# A nanobody against a Bacillaceae phosphoesterase

The starting design is a nanobody that rests its CDR1 loop against helices of a Bacillaceae phosphoesterase and runs CDR3 along one of the enzyme's strands. All structures and binding outcomes here come from prediction, not laboratory measurement.

Target: MRVIVVSDTHLPKGRRVLPEKLIRDIQTCQLVIHCGDFHTIETFERMKLYADLLAVYGNVDDSQIVEVLSFKEIVELEGVKVGVTHGHGKGKTTLKRVMDLFTNQDVDLVLFGHSHIPFHEKINGKTYFNPGSPTDKRREKYFSYGILTIQDNLFTIRHEWIEE

Starting nanobody: QVQLQESGGGLVQAGGSLRLSCAASRSLFGVYAMNWYRQPPGMQRELVATIAGRGSTDYADSVKGRFTISRDRARNTVYLQMNSLKPEDTGVYYCNAKAYRRINLPDNDYWGQGTQVTVSS

Modelled complex:
């Protein structure tokens, strides 16, 4: 099972467009997981044209998105338990807020966004992964997204870097 | 609130064709497969056709070569084209959506209300 992990797409905004590399990867995957901040319902609906979509809302998503999505999801994908949240809120760092949500949850992998900062670490037996942003890298060197492969209750996850 | 809505059923002569539609609500997320089931009169519900992620399809042996499942993502709709219909194809046809299991929630498939197909000899 091949899953594209994306977050913080923030479309439409300015001249931002999804990178062609990301579009090609989405068109060949089994599932897209979006960790929040689509911005508009139209962008959310357009994403669904490319692939099956599992998502949470972020802090800049419009009310129509918030009405149909959750703040947090915990799903089982081919035996792997995956937690998904955006990571927005008050106080603490993004990572600390995300850890507070999932430390006592039965999950193997935690996907989050919000900071636009690529992150990949195993902490207390759980893998925490932020794909970064494919459209708004802020001060990061590259735009990015994630590639998650799941087979037989095992997974691998990595960043895909967009050099432009 | 209706999450799946079937249409296109009716009465048809043997050898005829029908096209069923299933409109899905945009509130259905995490769906990985869409299915058609049928319930013949006085019998158990049976799987007829499935369409999954990348458009892979599978069919019950009794309908292979006669029925075609397809999906229109833009309309959020799944179709069942039924050709060369036989009296044994008579039944209530149900749309079904399978979603990834959410932890700490009941396992629920999504089901439509069904549409009647009657094939006269």
């Amino acid at each position: 099972m091949r899953v594209i992990v994306v977050s913080d797409t923030h479309l439409p905004k300015g001249r931002r467009v999804l990178p062609e590399k990301l579009i090609r990867d989405i068109q060949t995957c089994q599932l897209v997981i979006h960790c929040g901040d689509f911005h508009t319902i139209e962008t959310f609906e357009r994403m669904k044209l490319y692939a099956d979509l599992l998502a949470v809302y972020g802090n800049v998503d419009d009310s129509q998105i918030v009405e149909v999505l959750s703040f947090k999801e915990i799903v089982e994908l081919e035996g792997v338990k995956v937690g998904v949240t955006h990571g927005h809120g008050k106080g603490k760092t993004t990572l600390k807020r995300v850890m507070d949500l999932f430390t006592n949850q039965d999950v193997d992998l935690v996907l989050f966004g919000h900071s636009h900062i690529p992150f990949h670490e195993k902490i207390n037996g759980k893998t925490y992964f932020n794909p970064g942003s494919p459209t708004d890298k802020r001060r990061e060197k590259y735009f990015s997204y994630g590639i998650l492969t799941i087979q037989d209750n095992l997974f691998t996850i990595r960043h895909e870097w967009i050099e432009e | 609130q209706v999450q799946l809505q079937e249409s296109g059923g009716g009465l048809v002569q043997a050898g005829g064709s029908l096209r069923l539609s299933c409109a899905a609500s945009r509130s259905l997320f995490g769906v990985y497969a869409m299915n058609w089931y049928r319930q013949p009169p006085g019998m158990q519900r049976e799987l007829v056709a499935t369409i999954a992620g990348r458009g892979s399809t599978d069919y019950a042996d009794s309908v292979k070569g006669r029925f075609t499942i397809s999906r229109d993502r833009a309309r959020n709709t799944v179709y069942l084209q039924m050709n060369s219909l036989k009296p044994e194809d008579t039944g209530v046809y149900y749309c079904n959506a399978k979603a990834y299991r959410r932890i700490n929630l009941p396992d629920n498939d999504y089901w439509g209300q069904g549409t009647q197909v009657t094939v006269s000899s």

Numbering is sequential along each chain, rather than by an antibody scheme. Changed residues belong to the binder, and the partners they contact belong to the target. Each mutant is built from and compared with the baseline, the best design so far.

## The CDR loops

Phenylalanine 29 packs against Phe44, Lys48, Val68 and Leu69, and isoleucine 103 against Ile74, Val75 and Lys81. Valine 31 and asparagine 104 barely reach the target. Does changing phenylalanine 29 to serine, valine 31 to phenylalanine, isoleucine 103 to serine and asparagine 104 to proline weaken binding?

Result: Yes, predicted binding is far weaker, with no reliable pose. Serine may be too small and polar to replace Ile103.

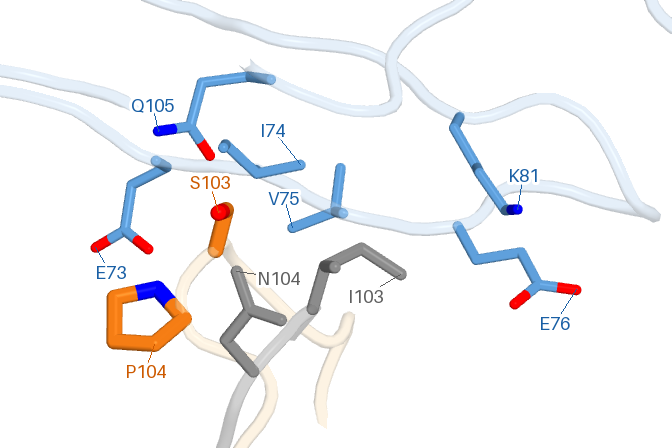
Isoleucine 103 to serine and asparagine 104 to proline near target Ile74 and Lys81, with old side chains gray, new ones orange and target residues blue. Here and below, any dashes link polar atoms that lie close in one sampled model; a bond that most other predictions lack is treated as absent in the text.

Serine 27 has no steady partner, while arginine 54 contacts Gln27. How would serine 27 to glycine, phenylalanine 29 to serine and arginine 54 to glutamine affect engagement?

Result: They strengthen predicted engagement, giving a new baseline. Gly27 hydrogen-bonds to Glu45, Ser29 to the Ala55 backbone, and Gln54 to the Cys29 and Tyr50 backbones. The binder's Arg26 gains a salt bridge to Glu42, while its Leu28 and Asn76 bond to Lys48 and Glu45, respectively. This wider polar network may outweigh the lost aromatic packing.

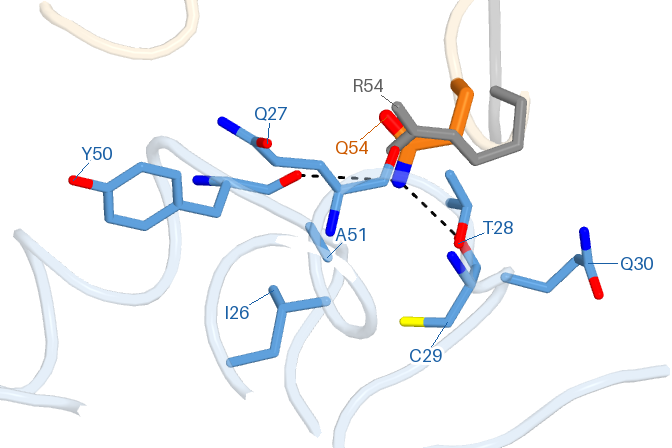
Arginine 54 to glutamine near target Gln27, Cys29 and Tyr50.

Serine 29 bonds to Ala55, valine 31 and glycine 53 graze Asp52, and arginine 101 salt-bridges Glu76. Is binding better after serine 29 to phenylalanine, valine 31 to arginine, glycine 53 to lysine and arginine 101 to histidine?

Result: No, it is predicted to be much worse, without a dependable pose. Histidine, shorter and mostly neutral, probably cannot maintain the salt bridge.

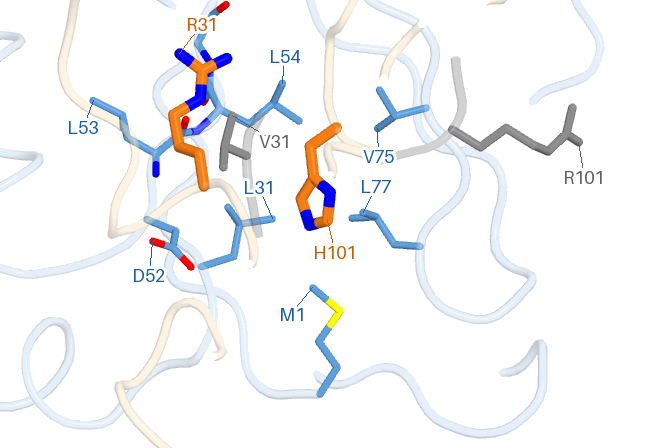
Arginine 101 to histidine and valine 31 to arginine near target Asp52 and Val75.

Glycines 27 and 30 bond through their backbones to Glu45 and Leu53. Tyrosine 100 packs against Met1, Leu31 and Leu77, and arginine 101 holds Glu76. Should we avoid glycine 27 to glutamate, glycine 30 to proline, tyrosine 100 to asparagine and arginine 101 to glutamine?

Result: Yes, predicted binding drops sharply. The pose shifts, and of the new residues only Asn100 finds a steady partner, Asp52. Proline lacks a backbone NH, which may disrupt pairing with Leu53.

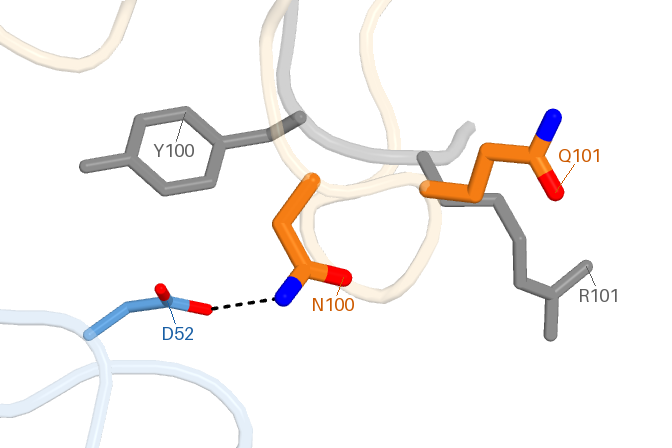
Tyrosine 100 to asparagine and arginine 101 to glutamine with target Asp52.

## Backbone pairing and its neighbours

Glycine 30 pairs with Leu53 and isoleucine 103 with Ile74, while tyrosine 100 covers the Met1 patch. Do glycine 30 to leucine, tyrosine 100 to phenylalanine and isoleucine 103 to leucine make a weaker binder?

Result: Yes, far weaker in the model. Leu103 keeps its pairing, but Phe100 loses Met1, and Leu30 trades its backbone bond for packing on Leu54 and Glu73. The binder's Arg26 also loses contacts, suggesting that added bulk displaces CDR1.

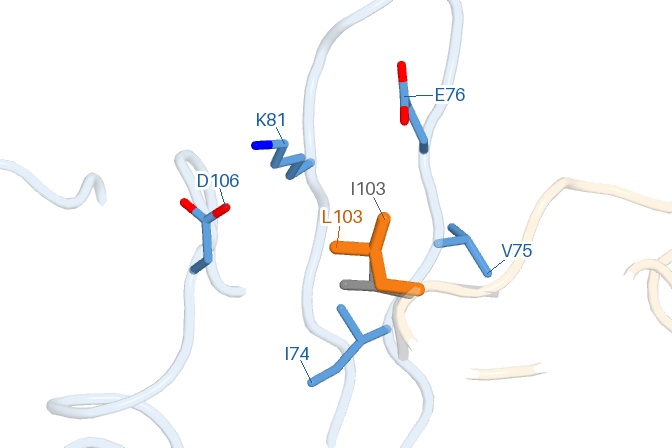
Isoleucine 103 to leucine near target Ile74, Val75 and Lys81.

Glycines 27 and 30 hold Glu45 and Leu53, and arginine 102 salt-bridges Glu73. What do glycine 27 to serine, glycine 30 to phenylalanine and arginine 102 to leucine do to engagement?

Result: They greatly weaken predicted engagement, leaving no trustworthy pose. Crowding at 30 and lost charge at 102 are plausible causes.

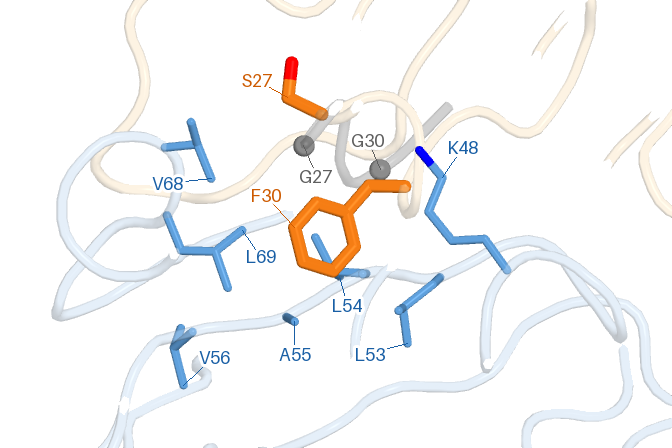
Glycine 27 to serine and glycine 30 to phenylalanine near target Lys48 and Leu53.

Leucine 28 bonds through its backbone to Lys48, glycine 27 to Glu45; tyrosine 100 touches Leu77, and arginine 102 Glu73. Is binding better after glycine 27 to lysine, leucine 28 to valine, tyrosine 100 to phenylalanine and arginine 102 to glutamate?

Result: No, it is computed to be far worse, with no settled pose. Glutamate would likely repel the target's Glu73.

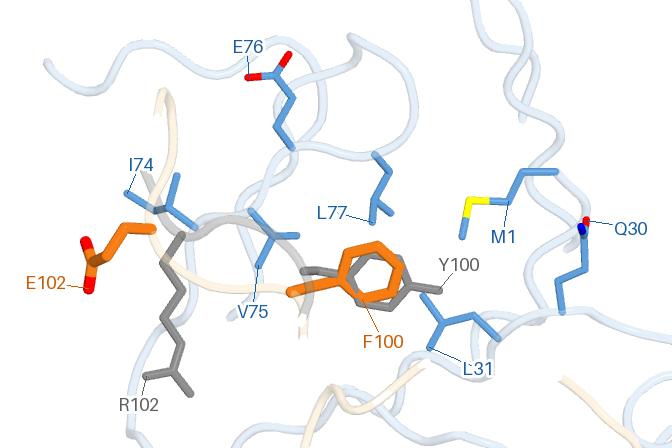
Tyrosine 100 to phenylalanine and arginine 102 to glutamate near target Leu31 and Glu76.

Glycine 27 holds Glu45, glycine 53 grazes Asp52, glutamine 54 bonds to Cys29 and Tyr50, and isoleucine 103 packs along Ile74 to Glu76. Should glycine 27 to serine, glycine 53 to serine, glutamine 54 to arginine and isoleucine 103 to valine be avoided?

Result: Together, yes: predicted binding falls steeply. Ser27 bonds to Glu45, Ser53 to Gln30 and Asp52, and Arg54 to Thr28. However, the shorter Val103 touches only Ile74, and the binder's Arg26 loses its grip. The new bonds apparently cannot compensate.

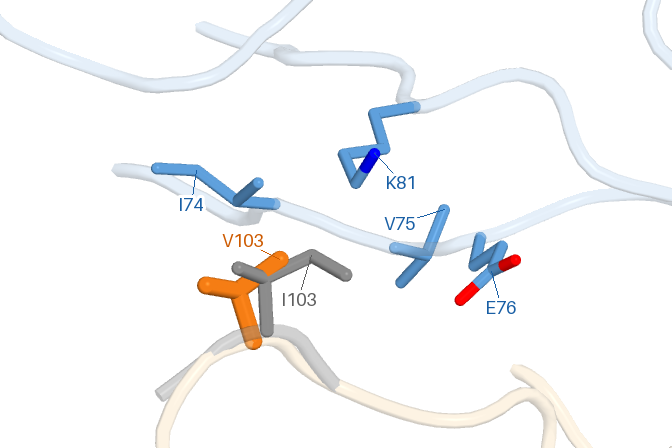
Isoleucine 103 to valine near target Ile74, Val75 and Glu76.

## CDR1 and the hydrophobic patch under CDR3

Leucine 28 holds Lys48, tyrosine 100 the Met1 patch, and arginine 102 Glu73. Do leucine 28 to isoleucine, tyrosine 100 to glycine and arginine 102 to lysine weaken binding?

Result: Yes, greatly, by prediction, and the pose is uncertain. Lysine preserves the charge, but glycine presumably leaves the patch uncovered.

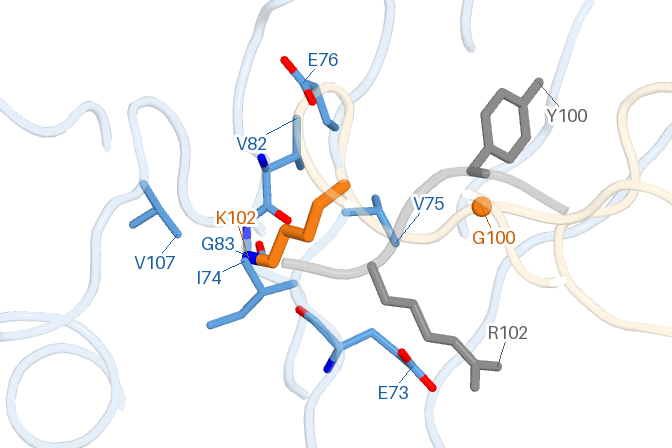
Tyrosine 100 to glycine and arginine 102 to lysine near target Glu73 and Glu76.

Serine 29 contacts Ala55, tyrosine 100 the same patch, and arginine 101 Glu76. How would serine 29 to glutamine, tyrosine 100 to asparagine and arginine 101 to lysine affect engagement?

Result: Modelled engagement is much weaker, with no convincing pose. Small, polar asparagine probably suits the patch poorly.

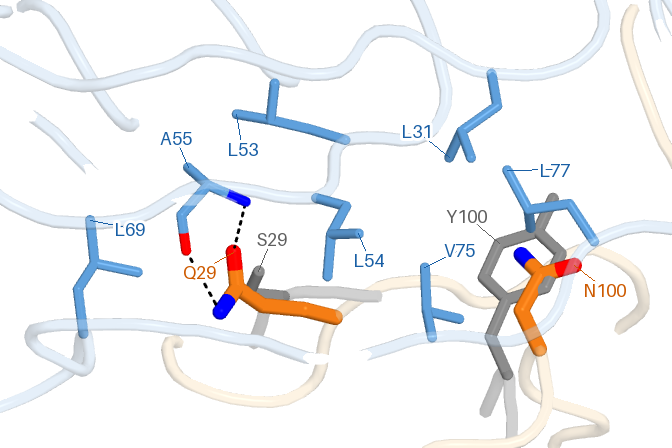
Serine 29 to glutamine and tyrosine 100 to asparagine near target Ala55 and Leu77.

Glycine 27, leucine 28 and serine 29 bond to Glu45, Lys48 and Ala55, while tyrosine 32 grazes Asp52. Is binding better after glycine 27 to serine, leucine 28 to serine, serine 29 to histidine and tyrosine 32 to arginine?

Result: Yes, it is predicted to be better, and this becomes the baseline. Ser27 packs on Val68, Ser28 adds a side-chain bond to Lys48, and Arg32 stays peripheral. The binder's Arg26 switches from Glu42 to Glu45 and bonds to Lys48, which its Arg73 releases. His29 keeps the Ala55 bond while packing on Phe44 and Leu69, so its polar ring may combine the advantages of serine and phenylalanine.

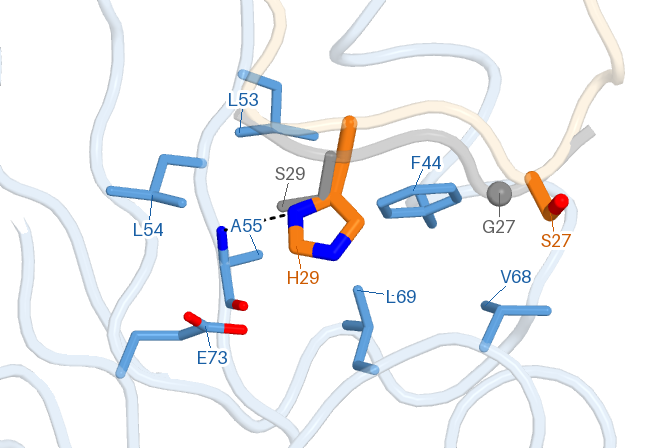
Serine 29 to histidine and glycine 27 to serine near target Phe44, Ala55 and Val68.

## Around the target's Lys48 and Asp52

Arginine 26 salt-bridges Glu45, serine 28 holds Lys48, and tyrosine 100 covers its patch. Should we avoid arginine 26 to tyrosine, serine 28 to aspartate and tyrosine 100 to asparagine?

Result: Yes, computed binding plunges, and no clear pose emerges. Losing both a salt bridge and aromatic packing could explain it.

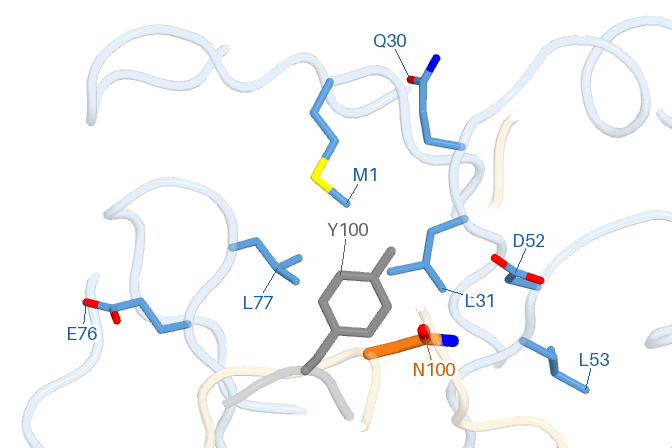
Tyrosine 100 to asparagine near target Met1, Leu31 and Leu77.

Serine 28 bonds to Lys48, glycine 30 pairs with Leu53, and glycine 53 brushes Gln30 and Asp52. Do serine 28 to alanine, glycine 30 to asparagine and glycine 53 to aspartate weaken binding?

Result: Yes, predicted binding is far weaker and the pose unresolved. Alanine removes a bonding hydroxyl, and aspartate may repel the target's Asp52.

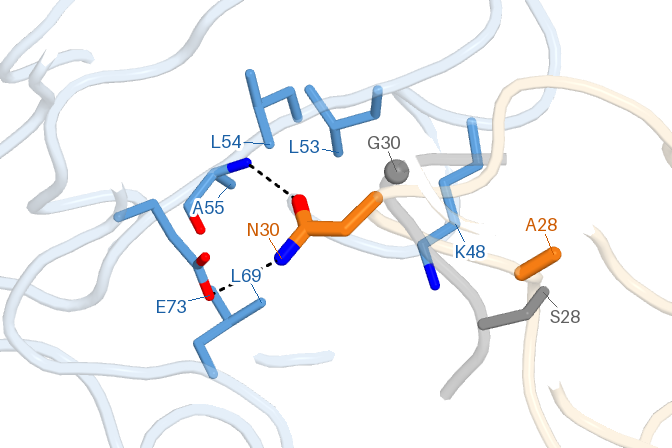
Glycine 30 to asparagine and serine 28 to alanine near target Lys48 and Leu53.

Arginine 26 holds Glu45, glycine 53 borders Asp52, tyrosine 100 covers its patch, and isoleucine 103 meets Ile74. How would arginine 26 to threonine, glycine 53 to leucine, tyrosine 100 to histidine and isoleucine 103 to alanine affect engagement?

Result: They severely weaken modelled engagement, with no credible pose. Both CDR1 and CDR3 probably lose anchors.

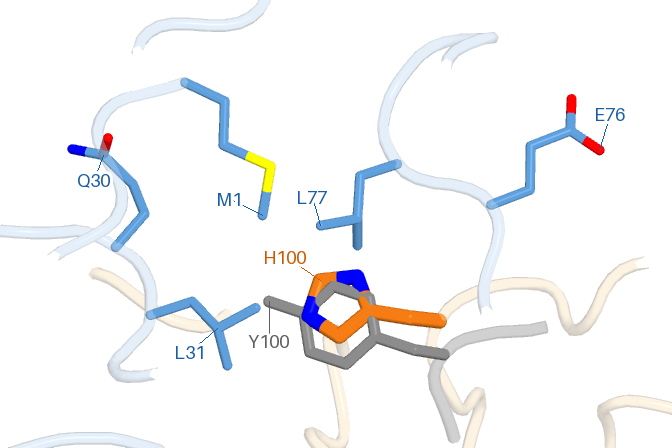
Tyrosine 100 to histidine near target Met1, Leu31 and Leu77.

Serine 28 holds Lys48, histidine 29 meets Phe44, Leu69 and Ala55, and arginine 32 and glycine 53 graze Asp52. Is binding better after serine 28 to leucine, histidine 29 to phenylalanine, arginine 32 to tyrosine and glycine 53 to serine?

Result: No, it is predicted to be far worse. Ser53 bonds to Asp52 and Tyr32 stays peripheral, but Leu28 loses steady contact, Phe29 moves to Leu54 and Glu73, and Ser27 leaves Val68. Without those side-chain hydrogen bonds, CDR1 seems to slip.

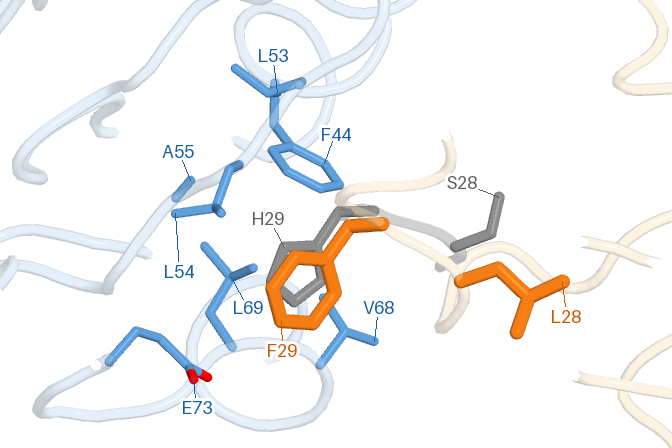
Histidine 29 to phenylalanine and serine 28 to leucine near target Phe44, Leu54 and Glu73.

## What the target wants

The best design carries serine 28, histidine 29, arginine 32 and glutamine 54, with serine 27 restored. It is predicted to bind far better than the start, with moderate confidence in its interface.

Final nanobody: QVQLQESGGGLVQAGGSLRLSCAASRSSHGVRAMNWYRQPPGMQRELVATIAGQGSTDYADSVKGRFTISRDRARNTVYLQMNSLKPEDTGVYYCNAKAYRRINLPDNDYWGQGTQVTVSS

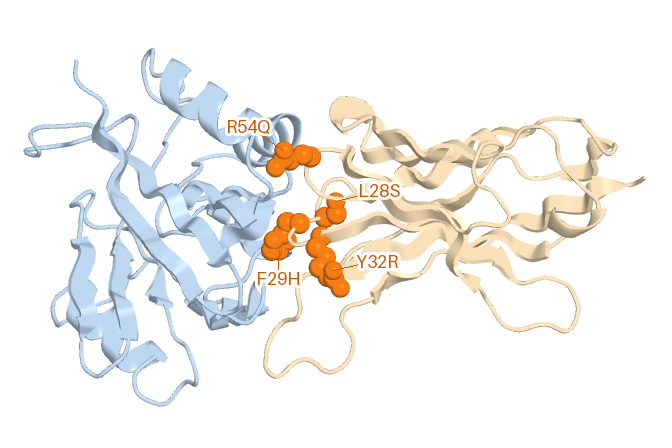
The final complex, with target pale blue, binder pale orange and side chains differing from the start as orange spheres.

Because changes always came together, individual preferences remain inferences. In CDR1, the predictions favor Arg26 against the target's Glu45, a small hydrogen-bonding residue at 28 for Lys48, a polar ring at 29 between Phe44, Leu69 and Ala55, and Gly30 pairing with Leu53. The binder's framework Arg71 and Arg73, never varied, salt-bridge the target's Asp52.

In CDR3, they favor Tyr100 over the target's Met1, Leu31 and Leu77, Arg101 and Arg102 against Glu76 and Glu73, and hydrophobic Ile103 pairing with Ile74. They disfavor combinations that enlarge the binder's Gly30 or Gly53, remove its salt-bridging arginines, or replace Tyr100 or Ile103, even with similar side chains.